Scientist: The target is the anti-sigma factor antagonist from Thermodesulfobacteriota, or possibly one domain of it: MDITCTLSNNRALVGLSGRMDAVTAPAFEQHCESLITQGTTAVIADMSGLEYISSAGLRSILSSAKKLRTAGGNLSFCGMTGMVDEVFRVSGFFKMFRVFATKDEALAE

The starting nanobody, numbered sequentially along its chain, is: QVQLQESGGGLVQAGGSLRLSCAASGRTDRIEVMGWFRQAPGKEREFVATIRWSSGSPYYTDSVKGRFTISRDNAKNTVYLQMNSLKPDDTAVYYCAALDFPYIGLLIAELMDYWGQGTQVTVSS

Folding the sequences together gives this model.
């Protein structure tokens, strides 16, 4: 899984590509922890490049969201398609988090 | 650390009732949601019901709506599952679970933060 990050207006746009599973999910958690330490607590995860997410990936997302919330921020999502969109629906994540169709819509907020 | 302890399971005839209890101890101030899952032999652990700790708002899986009621006692850090009109298909180990995140709705077992040890419910025909 590859991670990219763009900082703008006290927000981080974090791009995810490939697969989020038990092996790769810790990298996302570590990235969010680094952002918190640097003072950035509003995070948008761009899911458009993510092709797969496991239950370990879902747990890592929730763990990161809890840490961001405790730091006074939040985690939102954009660009979801395919299998990842379906998994978010059945897991209840669409009710837990704000999800935007595109990164431009997420950034307009 | 949060510890969850279930009680109230047992053997009951179809059409009967049981009330399960789950007492939470330890760092219970962090709990946002409590609820119940169940696991029948050879099956995966499945969602039954949750309750939002702050509001008391419940959520149920479709197969138990109208038969099961989840409630809470904030003073005792305890959640209850009143199970009425029990069917043989309700036979399972029932697990108490808790989540440290504000949510109400369907949940999957993989997302829960804390688990009890389980209590057996057996419904005979």
């Amino acid at each position: 899984m590859d991670i990219t990050c763009t900082l703008s207006n006290n927000r981080a746009l974090v791009g995810l590509s490939g697969r989020m599973d038990a092996v790769t999910a810790p990298a996302f958690e570590q990235h969010c922890e680094s952002l918190i330490t640097q003072g950035t607590t509003a995070v948008i995860a761009d899911m458009s490049g993510l092709e797969y997410i496991s239950s370990a990936g879902l747990r890592s997302i929730l763990s990161s969201a809890k840490k961001l919330r405790t730091a006074g921020g939040n985690l939102s999502f954009c660009g979801m398609t395919g299998m990842v969109d379906e998994v978010f629906r059945v897991s209840g994540f669409f009710k837990m988090f704000r999800v935007f169709a595109t990164k431009d819509e997420a950034l307009a907020e | 650390q949060v510890q969850l302890q279930e009680s109230g399971g047992g053997l009951v005839q179809a059409g009967g009732s049981l009330r399960l209890s789950c007492a939470a101890s330890g760092r219970t101030d962090r709990i946002e949601v409590m609820g119940w899952f169940r696991q029948a032999p050879g099956k995966e652990r499945e969602f039954v019901a949750t309750i939002r700790w702050s509001s008391g708002s419940p959520y149920y899986t479709d197969s138990v709506k109208g038969r099961f009621t989840i409630s809470r006692d904030n003073a005792k850090n305890t959640v209850y599952l009143q199970m009425n009109s029990l069917k043989p298909d309700d036979t399972a180990v029932y697990y108490c679970a808790a989540l440290d995140f504000p949510y109400i709705g369907l949940l999957i077992a993989e997302l829960m933060d804390y688990w009890g040890q389980g209590t057996q419910v057996t419904v005979s025909s």

Colleague: All the structures and outcomes here are computational predictions, with no experimental measurement behind them.

Scientist: Is a mutant with D100E and D113P in the nanobody's CDR3 better, worse or the same for binding?

Colleague: Much worse, by prediction. In the starting design, D100 rests against the target's K66 and D113 forms a salt bridge with it. The mutant has no reliable binding pose. Proline removes a charge and restricts the backbone, but either change could be responsible.

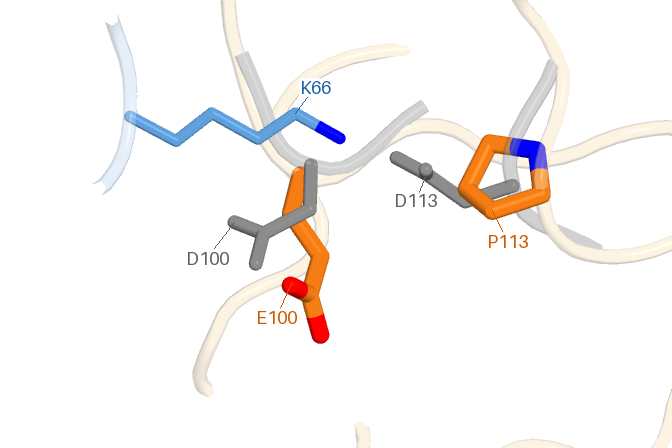
D100E and D113P are overlaid on the earlier pose near target K66, with old side chains gray, new ones orange and target residues blue. Throughout, dashed lines are the polar contacts of just the one model drawn; the description keeps to bonds found in a majority of the models.

Scientist: What's F101W likely to do to binding?

Colleague: Likely diminish it greatly. The nanobody's F101 sits against target L62, A65, K66, M96 and F97, a largely hydrophobic patch. With tryptophan, the model cannot place the nanobody with confidence, so the larger ring may not fit.

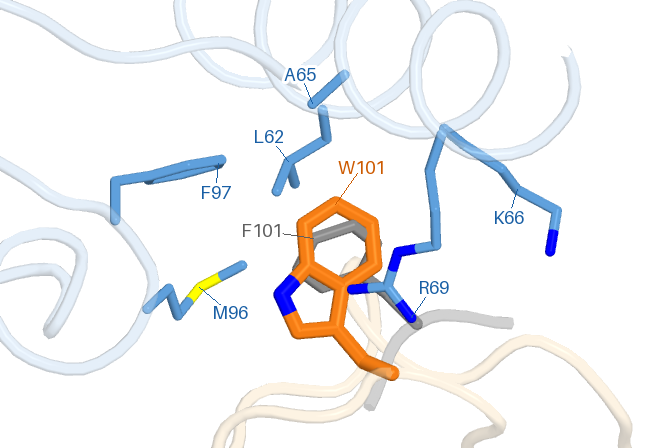
F101W is shown with target L62, A65, K66, R69, M96 and F97.

Scientist: Is L106F with I108H an upgrade or a downgrade?

Colleague: A large predicted downgrade. Both original CDR3 residues graze target V90 and S91, and I108 also brushes L58. No convincing pose remains. Two rings might crowd this spot, and histidine adds polarity, but their effects can't be separated.

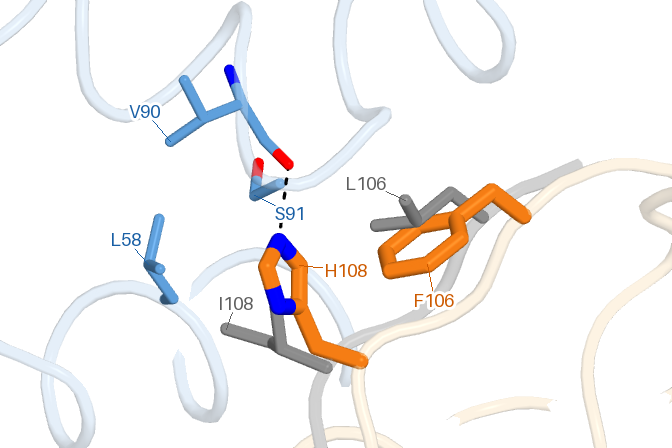
L106F and I108H are shown with target L58, V90 and S91.

Scientist: How does Y103I compare with the running best, still the starting design?

Colleague: It's predicted to be far worse. The nanobody's Y103 lies against target G92, K95 and M96, and with isoleucine the pose becomes uncertain. In this version of the loop, the broad ring may supply packing that is hard to spare.

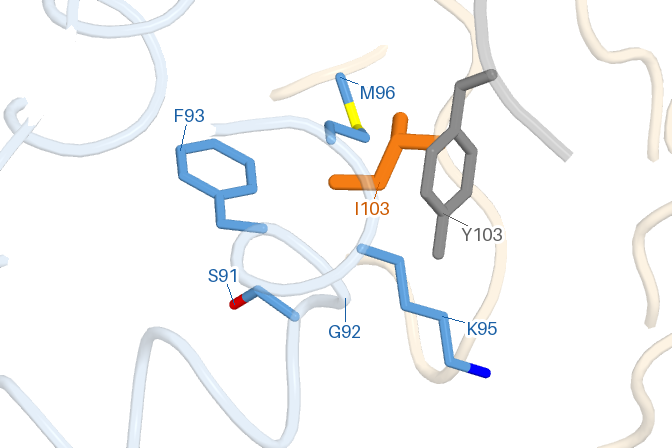
Y103I is shown with target S91, G92, F93, K95 and M96.

Scientist: What's I108S likely to do?

Colleague: Likely weaken binding sharply. I108 makes only glancing contact with target L58, V90 and S91, yet serine leaves no dependable pose. Such light contacts hardly explain it; perhaps the hydrophobic side chain also supports the loop's shape.

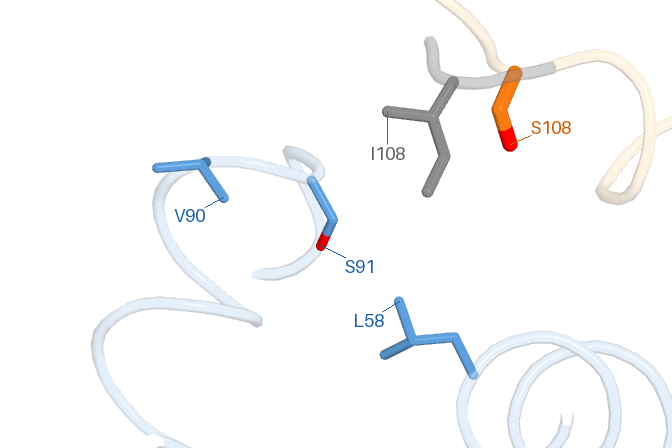
I108S is shown with target L58, V90 and S91.

Scientist: Is L107I an upgrade or a downgrade?

Colleague: A predicted upgrade, and the new running best. Leucine only brushes target M96, whereas isoleucine packs against it. Nearby, the nanobody's Y103 trades its packing on target G92 for a hydrogen bond to that residue's backbone. Isoleucine branches at the beta carbon, next to the backbone, which may steady the loop.

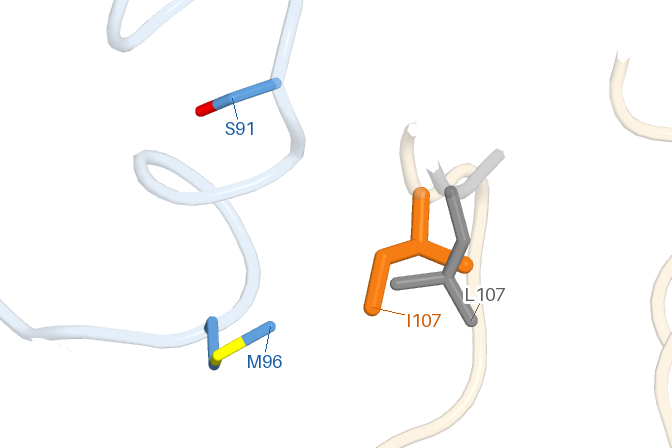
L107I is shown with target S91 and M96.

Scientist: Is adding R52L and L106S better, worse or the same?

Colleague: Better, as modelled, so both carry forward. Position 52, in CDR2, makes no consistent target contact with either residue. At 106, serine skims target S91 and G92 just as leucine does. The contacts don't explain the gain, and neither change can be credited alone.

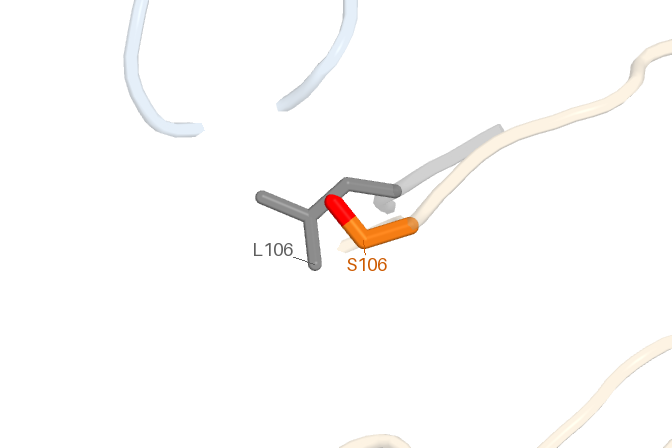
L106S is shown, with no target residue close enough to draw.

Scientist: What's going back with I107L likely to do?

Colleague: Likely diminish binding a great deal. In the running best, I107 lightly touches target S91 and M96. Leucine keeps only the touch on M96, and the nanobody's Y103 loses its hydrogen bond to target G92. The two side chains are isomers, so shape probably matters more here than hydrophobicity.

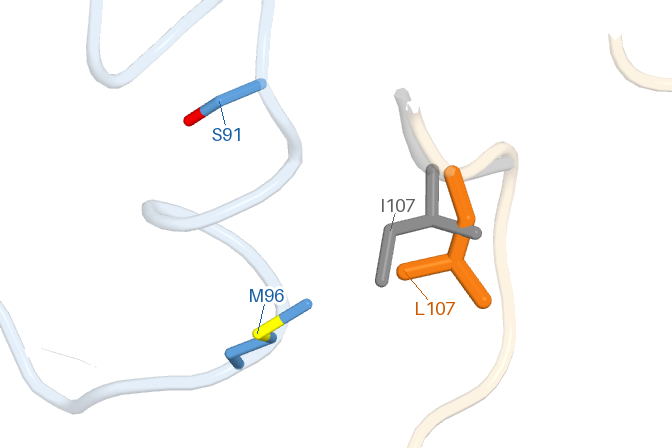
I107L is shown with target S91 and M96.

Scientist: Is D113E an upgrade or a downgrade?

Colleague: A steep downgrade in the prediction. The salt bridge to target K66 survives, and the nanobody's D100 and I107 gain packing on K66 and M96, respectively. However, its E32, in CDR1, loses a salt bridge to target R69, and F101 loses contact with target A65 and R69. The extra methylene may preserve one ion pair by shifting the rest of the interface.

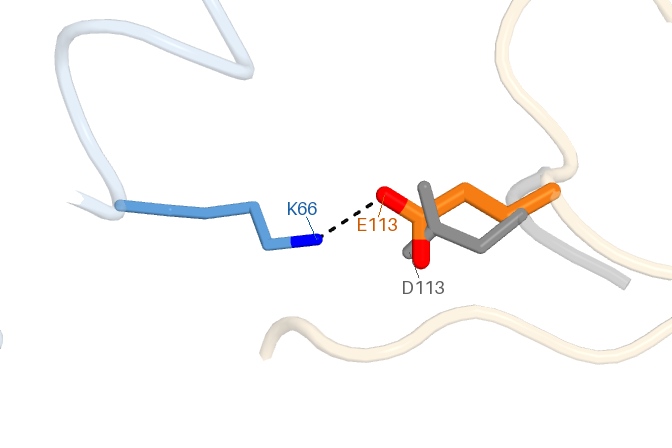
D113E is shown with target K66.

Scientist: On the present running best, is Y103I better, worse or the same?

Colleague: Better this time, by prediction, and it carries forward. Isoleucine gives up the hydrogen bond to target G92 but keeps the packing on G92, K95 and M96. The nanobody's I107 also settles against target M96, and its L111 against S91. So that hydrogen bond is dispensable. The backgrounds of the two Y103I mutants differ only by R52L, L106S and L107I, and some combination of those apparently lets the smaller side chain work.

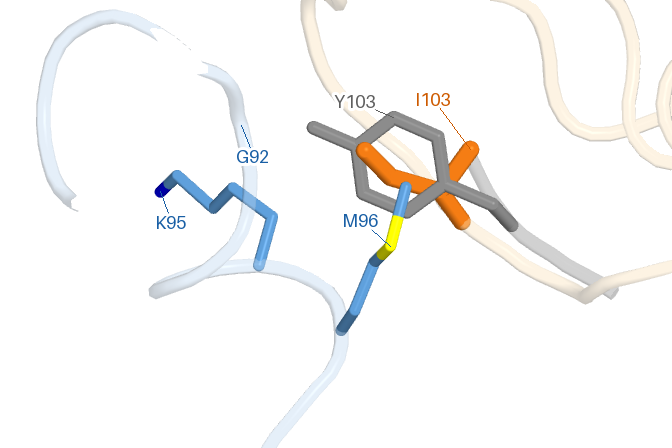
Y103I is shown with target G92, K95 and M96.

Scientist: What's I107V likely to do?

Colleague: Likely very little, so the running best keeps isoleucine. Valine packs against target M96 too. It is one carbon smaller but also beta-branched, which suggests the branch matters more than the extra reach.

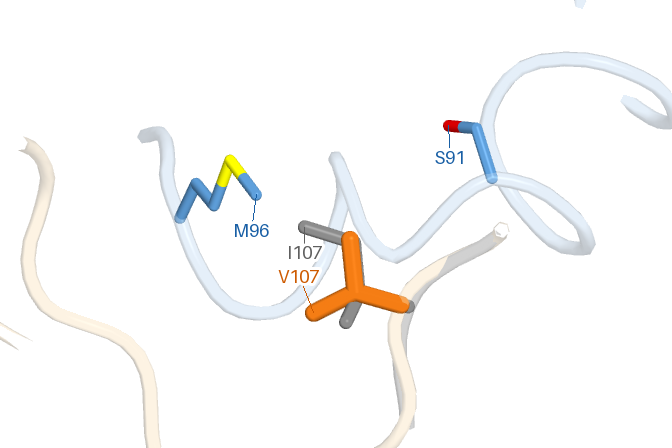
I107V is shown with target S91 and M96.

Scientist: Is L111W an upgrade or a downgrade?

Colleague: A major predicted downgrade. In CDR3, L111 nestles among target L58, R59, L62, S91 and F93. Tryptophan yields no trustworthy pose, probably because a space that suits leucine cannot take a rigid double ring.

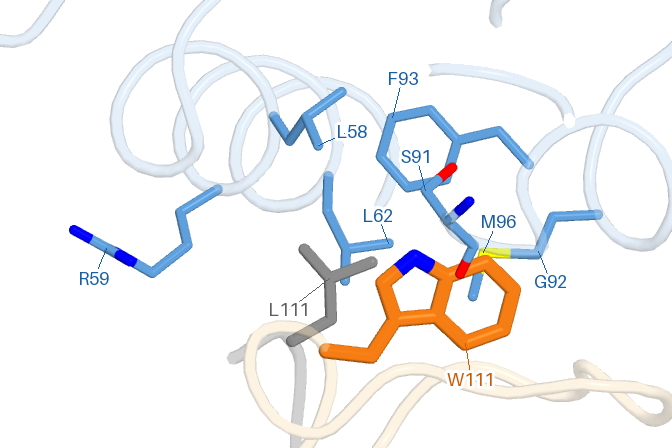
L111W is overlaid on the earlier pose among target L58, R59, L62, S91 and F93.

Scientist: Is S106L with E110D better, worse or the same?

Colleague: Predicted to be much worse, with the pose left uncertain. The nanobody's S106 only grazes target S91 and G92, and its E110 only grazes R59. One change restores hydrophobic bulk and the other shortens an acidic side chain, but these faint contacts don't reveal which matters.

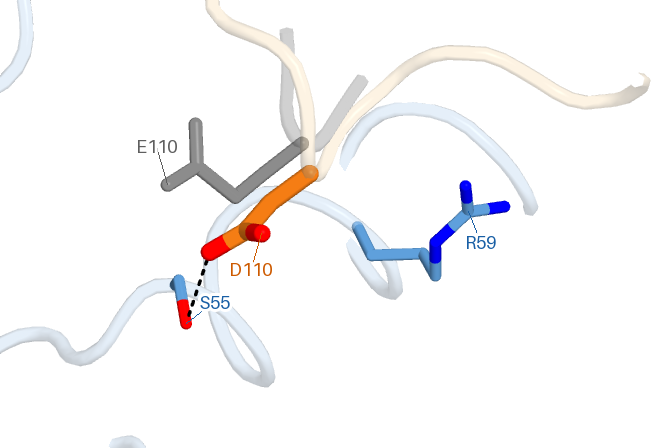
E110D is shown with target S55 and R59.

Scientist: What are S106G and I108G likely to do together?

Colleague: Likely reduce binding severely. S106 makes little contact, but in the running best I108 packs against target V90 and S91 and forms a backbone-to-backbone hydrogen bond with S91. The mutant finds no convincing pose. Glycine could still make that bond, but it has no side chain to pack, and two glycines may loosen the loop.

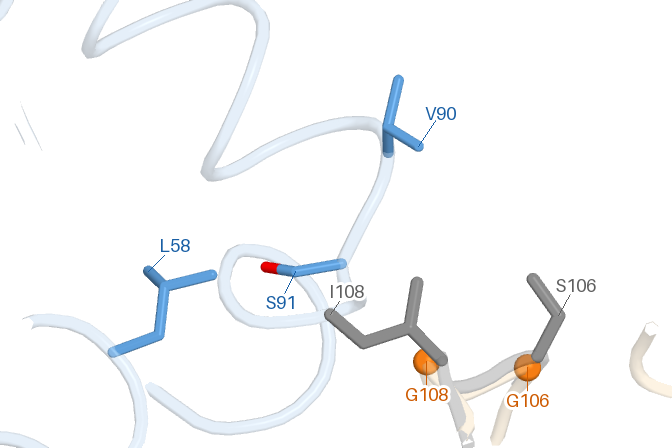
S106G and I108G are shown with target L58, V90 and S91.

Scientist: Is I108Y with D113F an upgrade or a downgrade?

Colleague: A large downgrade, as modelled, with no reliable placement on the target. Tyrosine puts a bulky ring where isoleucine meets target V90 and S91, while phenylalanine cannot form the salt bridge to target K66. Either could be enough.

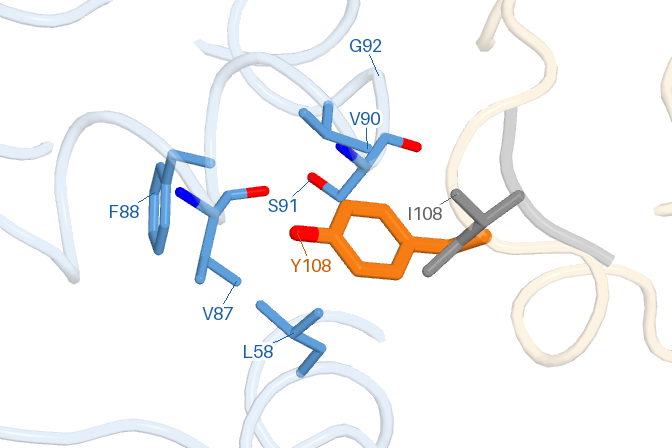
I108Y is overlaid on the earlier pose near target L58, V87, F88, V90 and S91.

Scientist: Is F101S with S106T better, worse or the same?

Colleague: Far worse in the prediction, and the pose is again in doubt. F101 spans target L62, A65, K66, R69, M96 and F97, which a small polar serine could not cover. That seems a likelier cause than an extra methyl group at the lightly engaged position 106, though this mutant doesn't separate them.

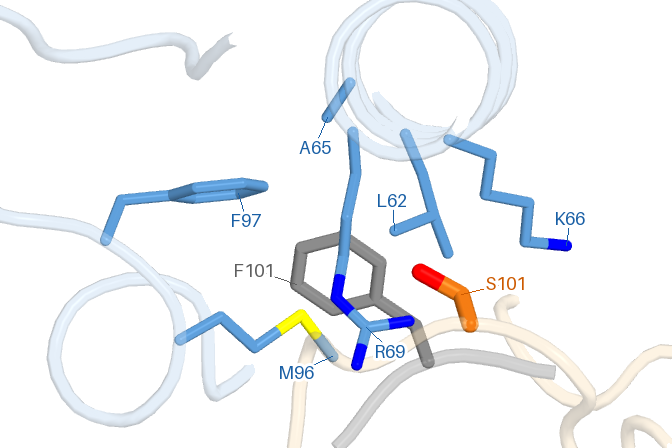
F101S is overlaid on the earlier pose with target L62, A65, K66, R69, M96 and F97.

Scientist: What's I107M likely to do?

Colleague: Likely diminish binding greatly. I107 packs against target M96, whereas methionine gives no dependable pose. It is hydrophobic but flexible and, like leucine, lacks the beta branch that isoleucine and valine share.

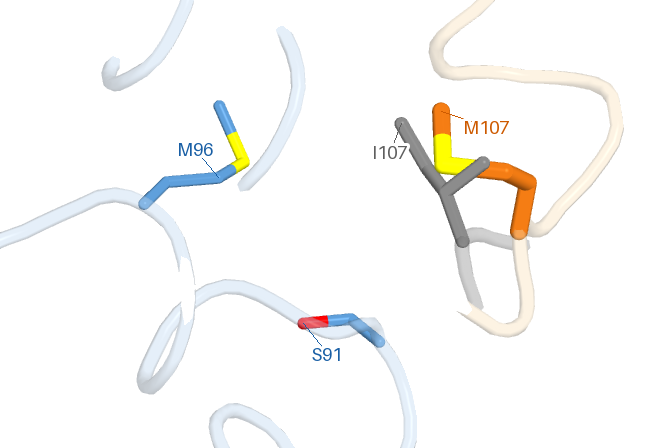
I107M is shown with target S91 and M96.

Scientist: Which design is best overall?

Colleague: The one carrying R52L, Y103I, L106S and L107I. It has a confidently modelled interface and is predicted to bind far better than the start: QVQLQESGGGLVQAGGSLRLSCAASGRTDRIEVMGWFRQAPGKEREFVATILWSSGSPYYTDSVKGRFTISRDNAKNTVYLQMNSLKPDDTAVYYCAALDFPIIGSIIAELMDYWGQGTQVTVSS

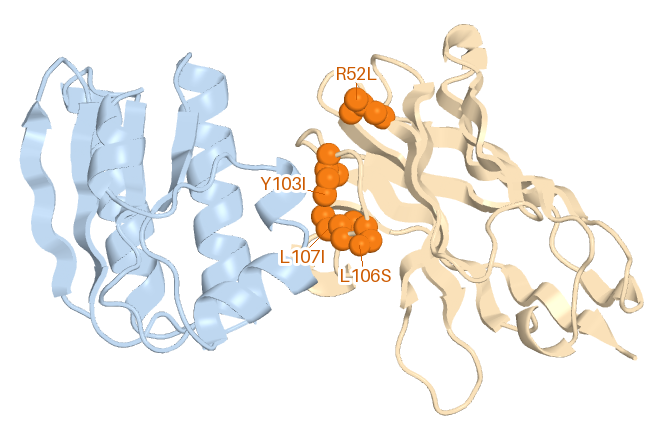
The whole final complex is shown with the target pale blue, the nanobody pale orange and the side chains that differ from the start as orange spheres.

Scientist: So what does this target want from a binder?

Colleague: The predictions favor a CDR3 that lays closely fitting hydrophobic side chains over the target's helices. On the nanobody, that means phenylalanine at 101 against target L62, A65, M96 and F97, and leucine at 111 against target L58, L62 and F93. Isoleucine at 108 meets target V90 and S91, and a beta-branched isoleucine or valine at 107 meets target M96. Isoleucine at 103 covers target G92, K95 and M96, but is favored only with the other three changes in place. Of those, L52 and S106 are supported only as a pair.

Acidic residues complement the target's positive charges: the nanobody's D113 pairs with K66, and its E32 with R69, against which its P102 also packs.

The predictions argue against tryptophan at 101 or 111, leucine or methionine at 107, serine at 108 and glutamate at 113. Matching a side chain's hydrophobicity or charge appears insufficient here unless its length and branching also fit.